The binder covers a surface of the Kordiimonas protein TonB where a helix lies beside a set of strands. Hydrophobic side chains from both make up the middle of this patch, and positively charged lysines and arginines line its edges.

Target sequence: MKLSTALKSALVAATALFAISSQATAADTMKSWQQALLRAVSQNQSYPRAALMREIEGKAKVRLIVAADGTITAHEVIEATGNDLLDREIPKLVAKLNPLPALPEGQTDMRIVLPLEWALQ

Starting minibinder, 67 residues: MSLREKIRRAAERYRDSPAAAILRAAASTPGLSDEEMLFYIFYFYRLKLEDNPEARRAFREVKRELQ

Backbone model:
Amino acid sequence: MKLSTALKSALVAATALFAISSQATAADTMKSWQQALLRAVSQNQSYPRAALMREIEGKAKVRLIVAADGTITAHEVIEATGNDLLDREIPKLVAKLNPLPALPEGQTDMRIVLPLEWALQ
Amino acid sequence: MSLREKIRRAAERYRDSPAAAILRAAASTPGLSDEEMLFYIFYFYRLKLEDNPEARRAFREVKRELQ
């Protein structure tokens, strides 16, 4: 009659491990989401040929409104580069990023500020 | 003390670190909420400085101070 006792013990241990894993997973999932965003920006950002040939550099800051499913529902240019060749790339990049991966569990709409830079080596 | 001011003071405290430029950029950008500033700082850290041990140490200290 020891089988049911071992099963109860295993269930309690699994429950405790699940709770601990959930806390660590939540912290790691936001970090992983930020890394996925970083890769998406790196893969989709373009340096316009005209800007590259004229050695035009710039920095911008863009607010994104991201829904729980990862859809970018709006963007706002907080700080433009000031150059039309570069600033025209911002909405193109935002369109290419969409959709991002779903937000971590328990997140609703999230506002983030994304730094963008066009720099020569 | 506000988060923005804590970040500004951290930028001065760590002004010899590569992390200082990121902290100053976050604190000097008007209209950012506390959540937006923190996301910006840690995203930018991952982008620019993650492989720099001096910056990594400085960010650990800043993170602890901001809690």

At the start, the binder's third helix supplies most of the interface. Its aromatic residues F39, Y40 and Y43 lie across a target surface that includes W33, L37, L38 and the strand from I112 to P115, while binder E36 pairs with target R63 and R111. The loop leading into that helix also meets the target's strands.

Each variant is made from the best design so far, called the current lead, and is compared with it. Every gain, loss or lack of change described here is a computed estimate rather than a measurement, as is every structure.

## Variant 1: L32Y

L32Y is predicted to be damaging. In the starting design, this leucine sits in the loop before the binder's third helix and rests against target V113. With tyrosine there, the binder cannot be placed reliably on the target, so the new contacts are unknown. A plausible inference is that the larger, polar-tipped ring does not fit the leucine's space.

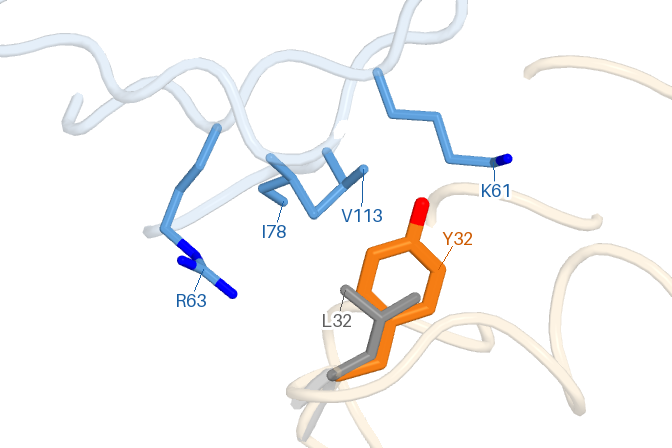
L32Y laid onto the earlier design's pose, with the old side chain in gray, the new one in orange, and target K61, R63, I78 and V113 in blue. In every panel, a dashed line is a polar contact in that particular model; the text follows the consensus of the predictions, so the two can differ.

## Variant 2: R46L

The substitution R46L, in the third helix, is predicted to be advantageous and becomes part of the current lead. Arginine hydrogen-bonds to target Q34, but it also holds a positive charge close to target K31. Leucine gives up the hydrogen bond while still packing against both residues, and binder E50 gains a salt bridge to K31. Exchanging repulsion for attraction probably outweighs the lost bond.

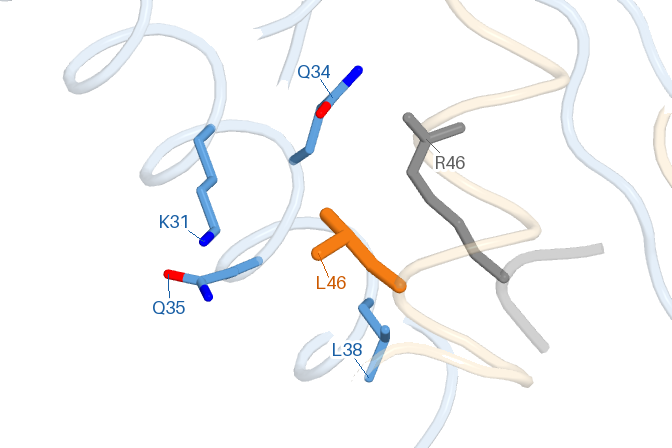
R46L beside target K31, Q34, Q35 and L38.

## Variant 3: F39N

For F39N, the predicted effect is severely damaging. The phenylalanine reaches from the third helix to target W33, Q34, L37, M110 and I112, spanning helix and strand. The asparagine variant has no dependable bound arrangement. A small polar amide presumably cannot replace a broad ring in such a hydrophobic site.

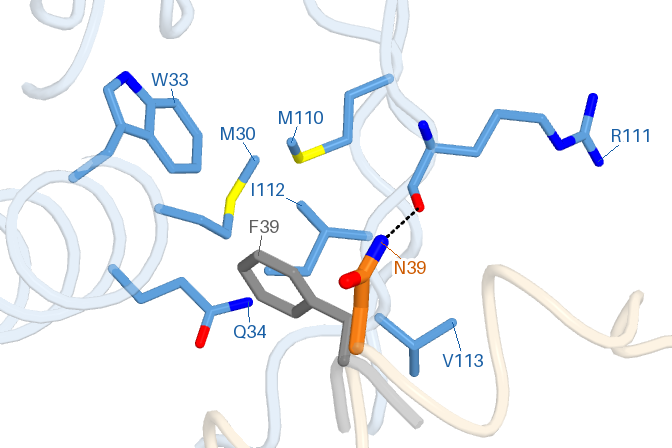
F39N among target residues including W33, Q34, M110 and I112.

## Variant 4: F42K

F42K is predicted to be damaging. Both the old phenylalanine and the new lysine only graze target Q34, so the contacts do not explain the loss. The ring may help support the binder's third helix within its own fold.

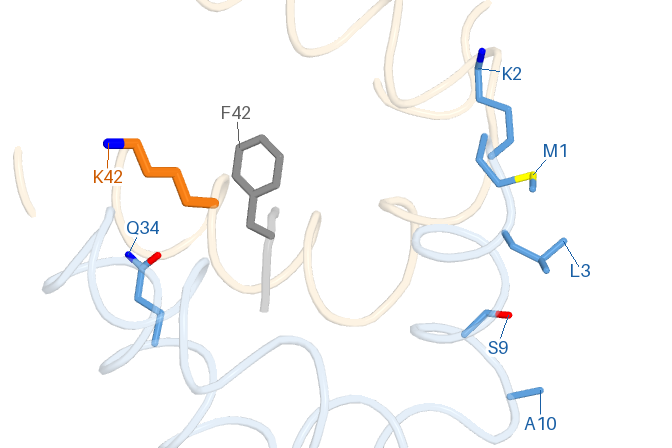
F42K with target Q34 and residues near the target's N-terminus, including M1, K2 and L3.

## Variant 5: L46Y

A strongly damaging effect is predicted for L46Y. The current lead's leucine fits against target K31 and Q34, whereas tyrosine leaves the binder's placement uncertain. Tyrosine is also uncharged, so avoiding a positive charge is apparently not enough here. Its long, rigid ring may be hard to accommodate against the target helix.

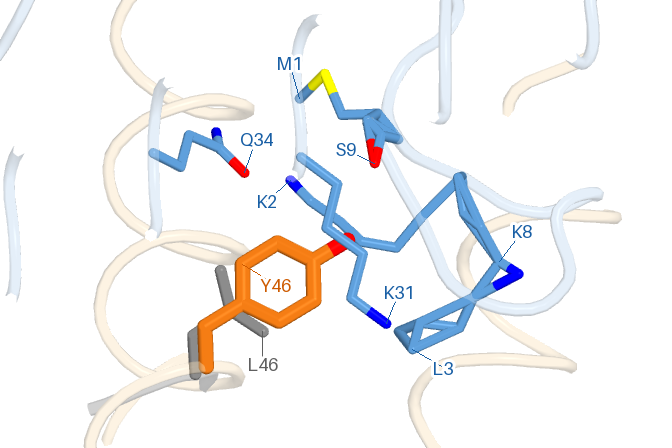
L46Y overlaid on the earlier design's pose, with target residues including K31 and Q34.

## Variant 6: K63L

K63L, in the binder's fourth helix, is predicted to be damaging. The lysine has no lasting contact with the target. Leucine meets target A14, outside the main patch, but the binder shifts and its K48 loses a salt bridge to target E117. The added hydrophobic contact may come at the expense of a better overall fit.

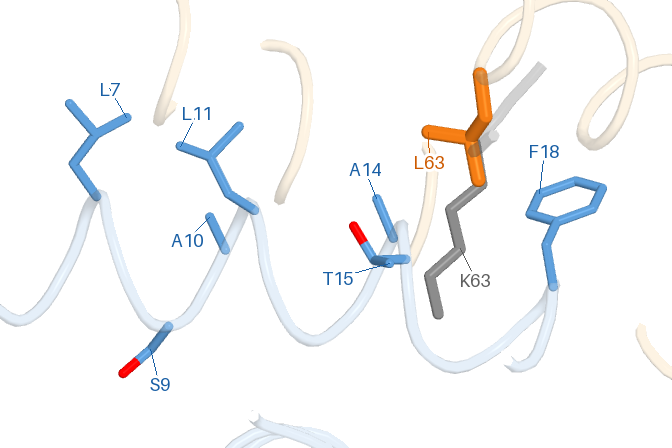
K63L with target residues including L11, A14, T15 and F18.

## Variant 7: E36Q

The prediction for E36Q is that it is severely damaging. This third-helix glutamate forms salt bridges with target R63 and R111 and lies against R111 and V113. With glutamine, no trustworthy complex emerges. Because the two side chains are nearly the same size, the loss of negative charge is the likely cause.

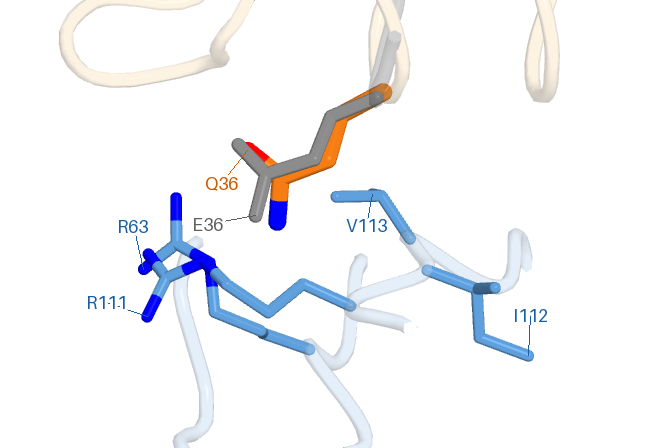
E36Q placed on the earlier design's pose, near target R63, R111, I112 and V113.

## Variant 8: P30E

P30E is predicted to be tolerated, faring about as well as the current lead. The loop proline makes no regular target contact, and glutamate only brushes target I78 as the binder shifts. The new charge finds no salt-bridge partner, which may be why it adds nothing. Proline stays.

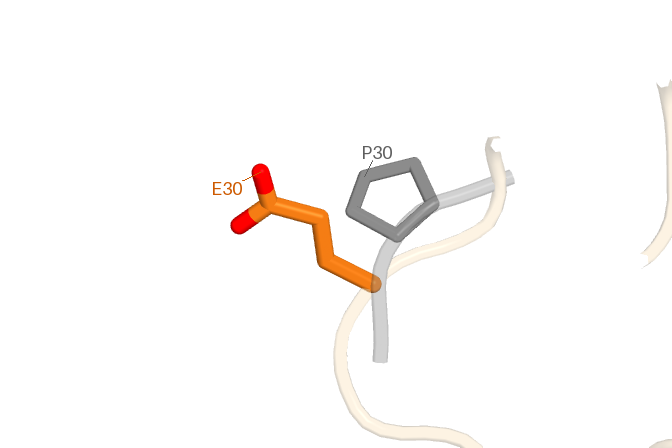
P30E, with no target residue close enough to be drawn.

## Variant 9: A58V

A58V, in the fourth helix, is predicted to be advantageous and is carried forward. Neither alanine nor valine touches the target consistently, although binder E36 now packs against its salt-bridge partner, target R63. Any benefit seems indirect, perhaps arising because the larger side chain improves packing within the binder.

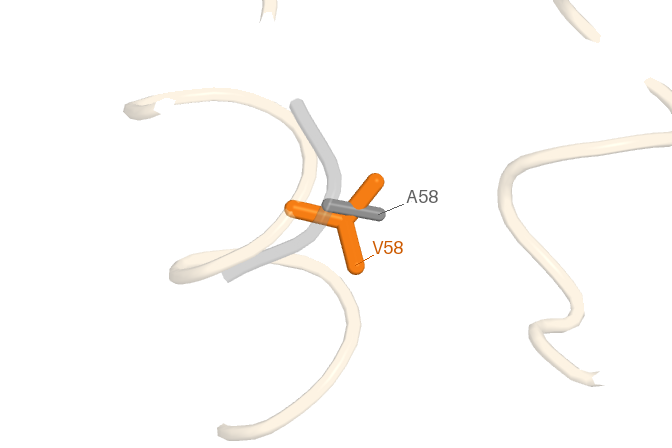
A58V, with no target residue within drawing range.

## Variant 10: L46H

Introducing L46H is predicted to be damaging. Where leucine packs against target K31 and Q34, histidine makes only glancing contact with these and with target L38. The salt bridge from binder E50 to K31 also disappears. Taken with arginine and tyrosine, this suggests that the position suits a moderately sized aliphatic side chain better than a ring or a positive charge.

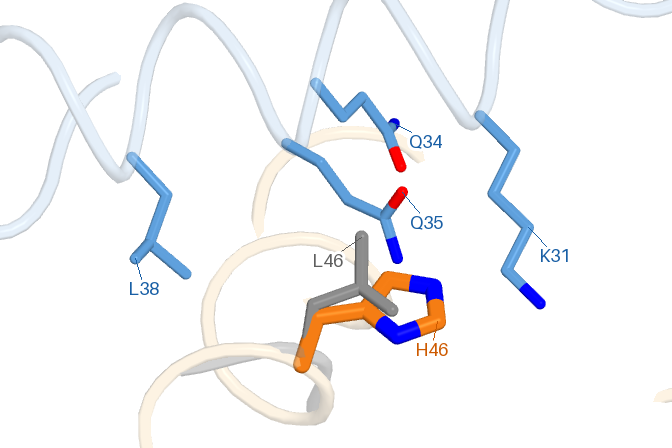
L46H alongside target K31, Q34, Q35 and L38.

## Variant 11: F44N

An advantageous effect is predicted for F44N, and the current lead takes it on. This third-helix position lies against target P115 with either side chain, so the contacts offer no clear reason for the gain. A large hydrophobic ring appears unnecessary here, in contrast to binder position 39, where the same exchange is very costly.

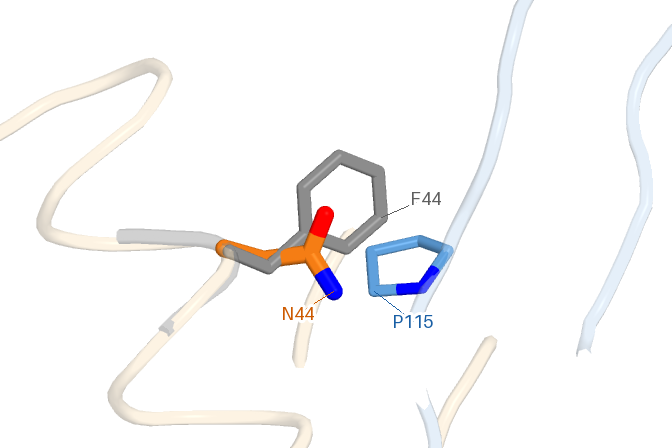
F44N next to target P115.

## Variant 12: A26V

A26V is predicted to be highly damaging. The alanine, in the binder's second helix, has no persistent target contact, yet the valine variant cannot be positioned with confidence. Interface contacts do not account for this. The branched side chain might crowd the binder's own fold and disturb the loop that follows.

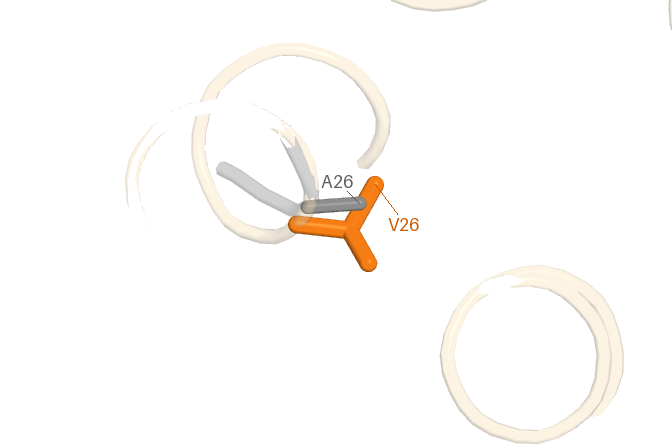
A26V, with no target residue near enough to appear.

## Variant 13: A25D

A25D, also in the second helix, is predicted to be advantageous and joins the current lead. Alanine scarcely reaches target K61, while aspartate forms a salt bridge with it. The gain probably comes from giving a positive charge at the edge of the patch a well-placed negative partner.

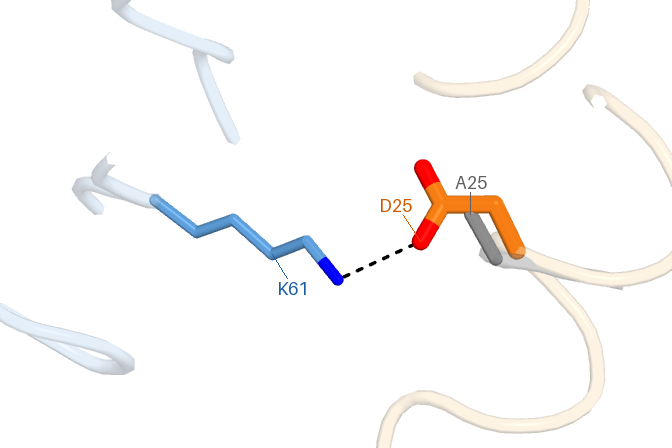
A25D beside target K61.

## Variant 14: G31Y

The loop substitution G31Y is predicted to be tolerated, with no clear gain, and is not kept. The binder shifts, but position 31 hydrogen-bonds to target R63 both before and after. That bond uses the binder's backbone, which may explain why so large a change of side chain matters so little.

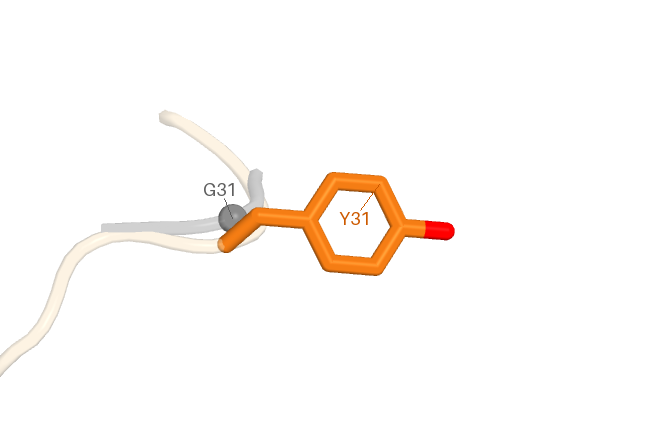
G31Y, with no target residue close enough to be shown.

## Variant 15: T29E

T29E is predicted to be tolerated, with little net change, so the current lead keeps threonine. That loop residue hydrogen-bonds to target K61. Glutamate makes a salt bridge to K61 and packs against it and target I78, but also approaches the negative charge of target E79. As the binder shifts, its F39 gains contact with target M30 and its G31 loses the backbone bond to target R63. The gains and losses seem to cancel.

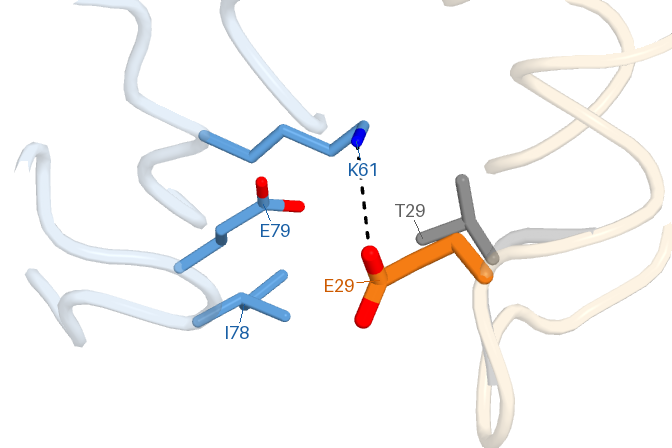
T29E with target K61, I78 and E79.

## Variant 16: A19V

For A19V, in the second helix, the predicted effect is advantageous, and this variant becomes the current lead. Neither side chain has a stable target contact. The binder moves and its L32 loses touch with target V113, which does not explain an improvement. Set against A26V, the result shows how much the same substitution depends on its position, even within one helix.

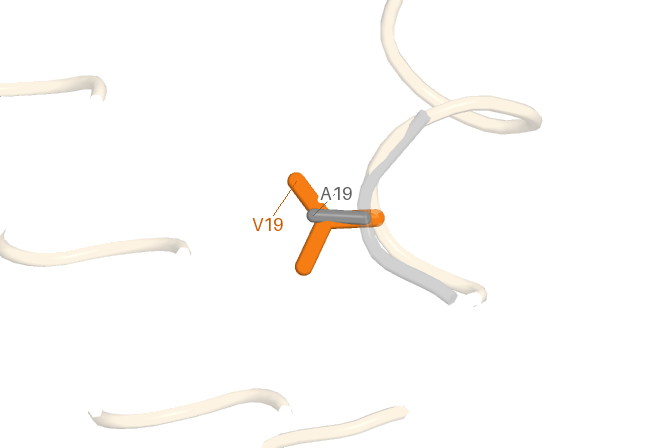
A19V, with no target residue in drawing distance.

## Variant 17: E36Q

E36Q, now made in the updated lead, is predicted to be damaging. Glutamine still lies against target R111 and V113, but a hydrogen bond to target R63 replaces the salt bridges to both arginines. Binder L32 regains its contact with V113. The penalty is smaller than in the earlier background, though both results point to a need for negative charge here.

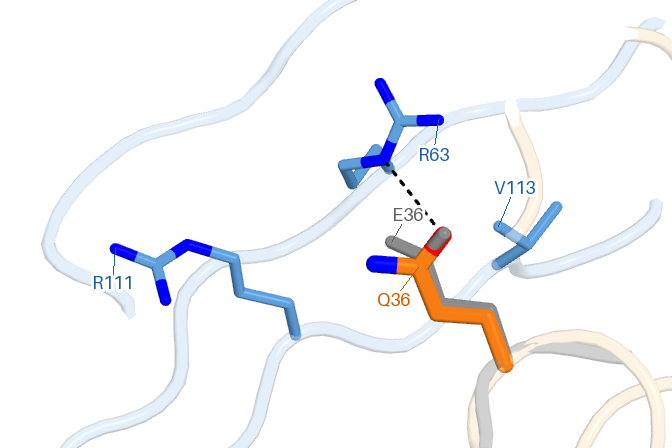
E36Q near target R63, R111 and V113.

## Variant 18: Y40R

Y40R is predicted to be severely damaging. The tyrosine extends from the third helix over target K61, V113 and P115, and with arginine the complex is too uncertain to interpret. The substitution removes an aromatic face and would bring positive charge toward K61, either of which could contribute.

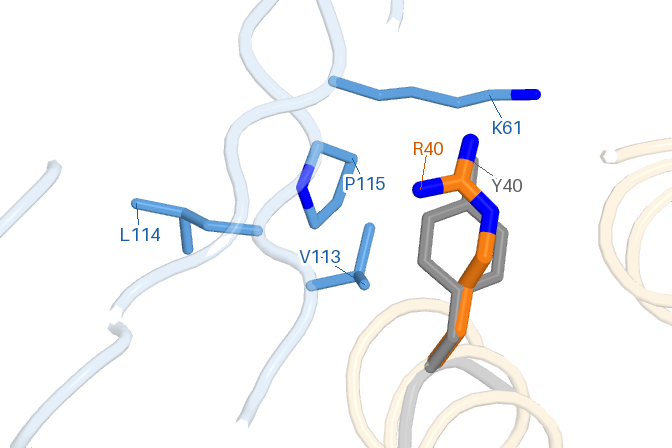
Y40R superimposed on the earlier design's pose, with target K61, V113, L114 and P115.

## Variant 19: Y40W

A damaging effect is predicted for Y40W. Tryptophan meets the same target residues as tyrosine, K61, V113 and P115, so no missing partner explains the decline. The loss is milder than with arginine, suggesting that an aromatic ring suits this site and that tyrosine's size or shape fits it better.

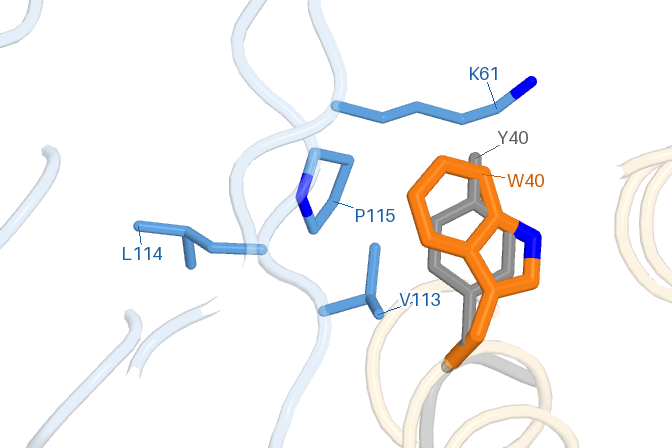
Y40W beside target K61, V113, L114 and P115.

## What this target wants from a binder

The best design of the series carries A19V, A25D, F44N, R46L and A58V. It is predicted to be far better than the starting design, and its interface is modelled with confidence.

Final sequence: MSLREKIRRAAERYRDSPVAAILRDAASTPGLSDEEMLFYIFYNYLLKLEDNPEARRVFREVKRELQ

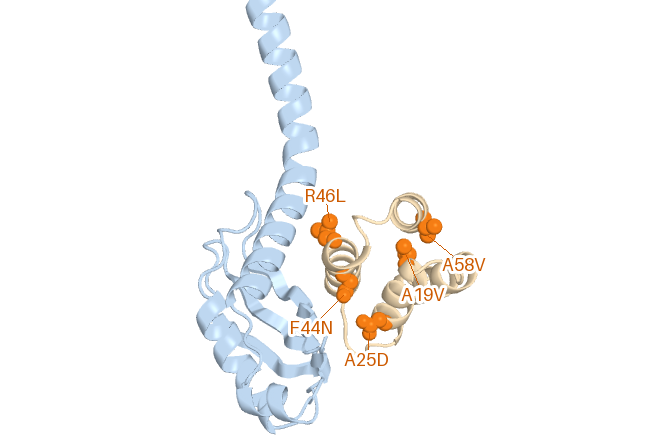
The whole final complex, with the target in pale blue, the binder in pale orange, and side chains that differ from the start as orange spheres.

The predictions favor a helix that presents aromatic and aliphatic side chains to the middle of the patch. Binder F39 spans target W33, L37 and I112, and binder Y40 covers target V113 and P115. Both outperform every replacement tried. Binder Y43 and L47 extend the packing around target L38, though neither is tested by substitution. At binder position 46, beside target K31, leucine is preferred over arginine, histidine and tyrosine.

Around that center, the predictions favor acidic side chains that reach the target's positive edge: binder E36 with target R63 and R111, binder D25 with target K61, and binder E50 with target K31. Placement matters, since glutamate at binder position 29 or 30 brings no net gain. That loop contributes hydrogen bonds instead, from T29 to target K61 and from the G31 backbone to target R63.

Elsewhere in the binder, valine at 19 and 58 and asparagine at 44 are favored for reasons the contacts leave open. The predictions argue against neutralizing E36, putting a small polar residue at 39, or placing positive charge at 40, 42 or 46. They also disfavor the bulkier replacements tried at 26 and 32, and a leucine at 63 that reaches outside the main patch.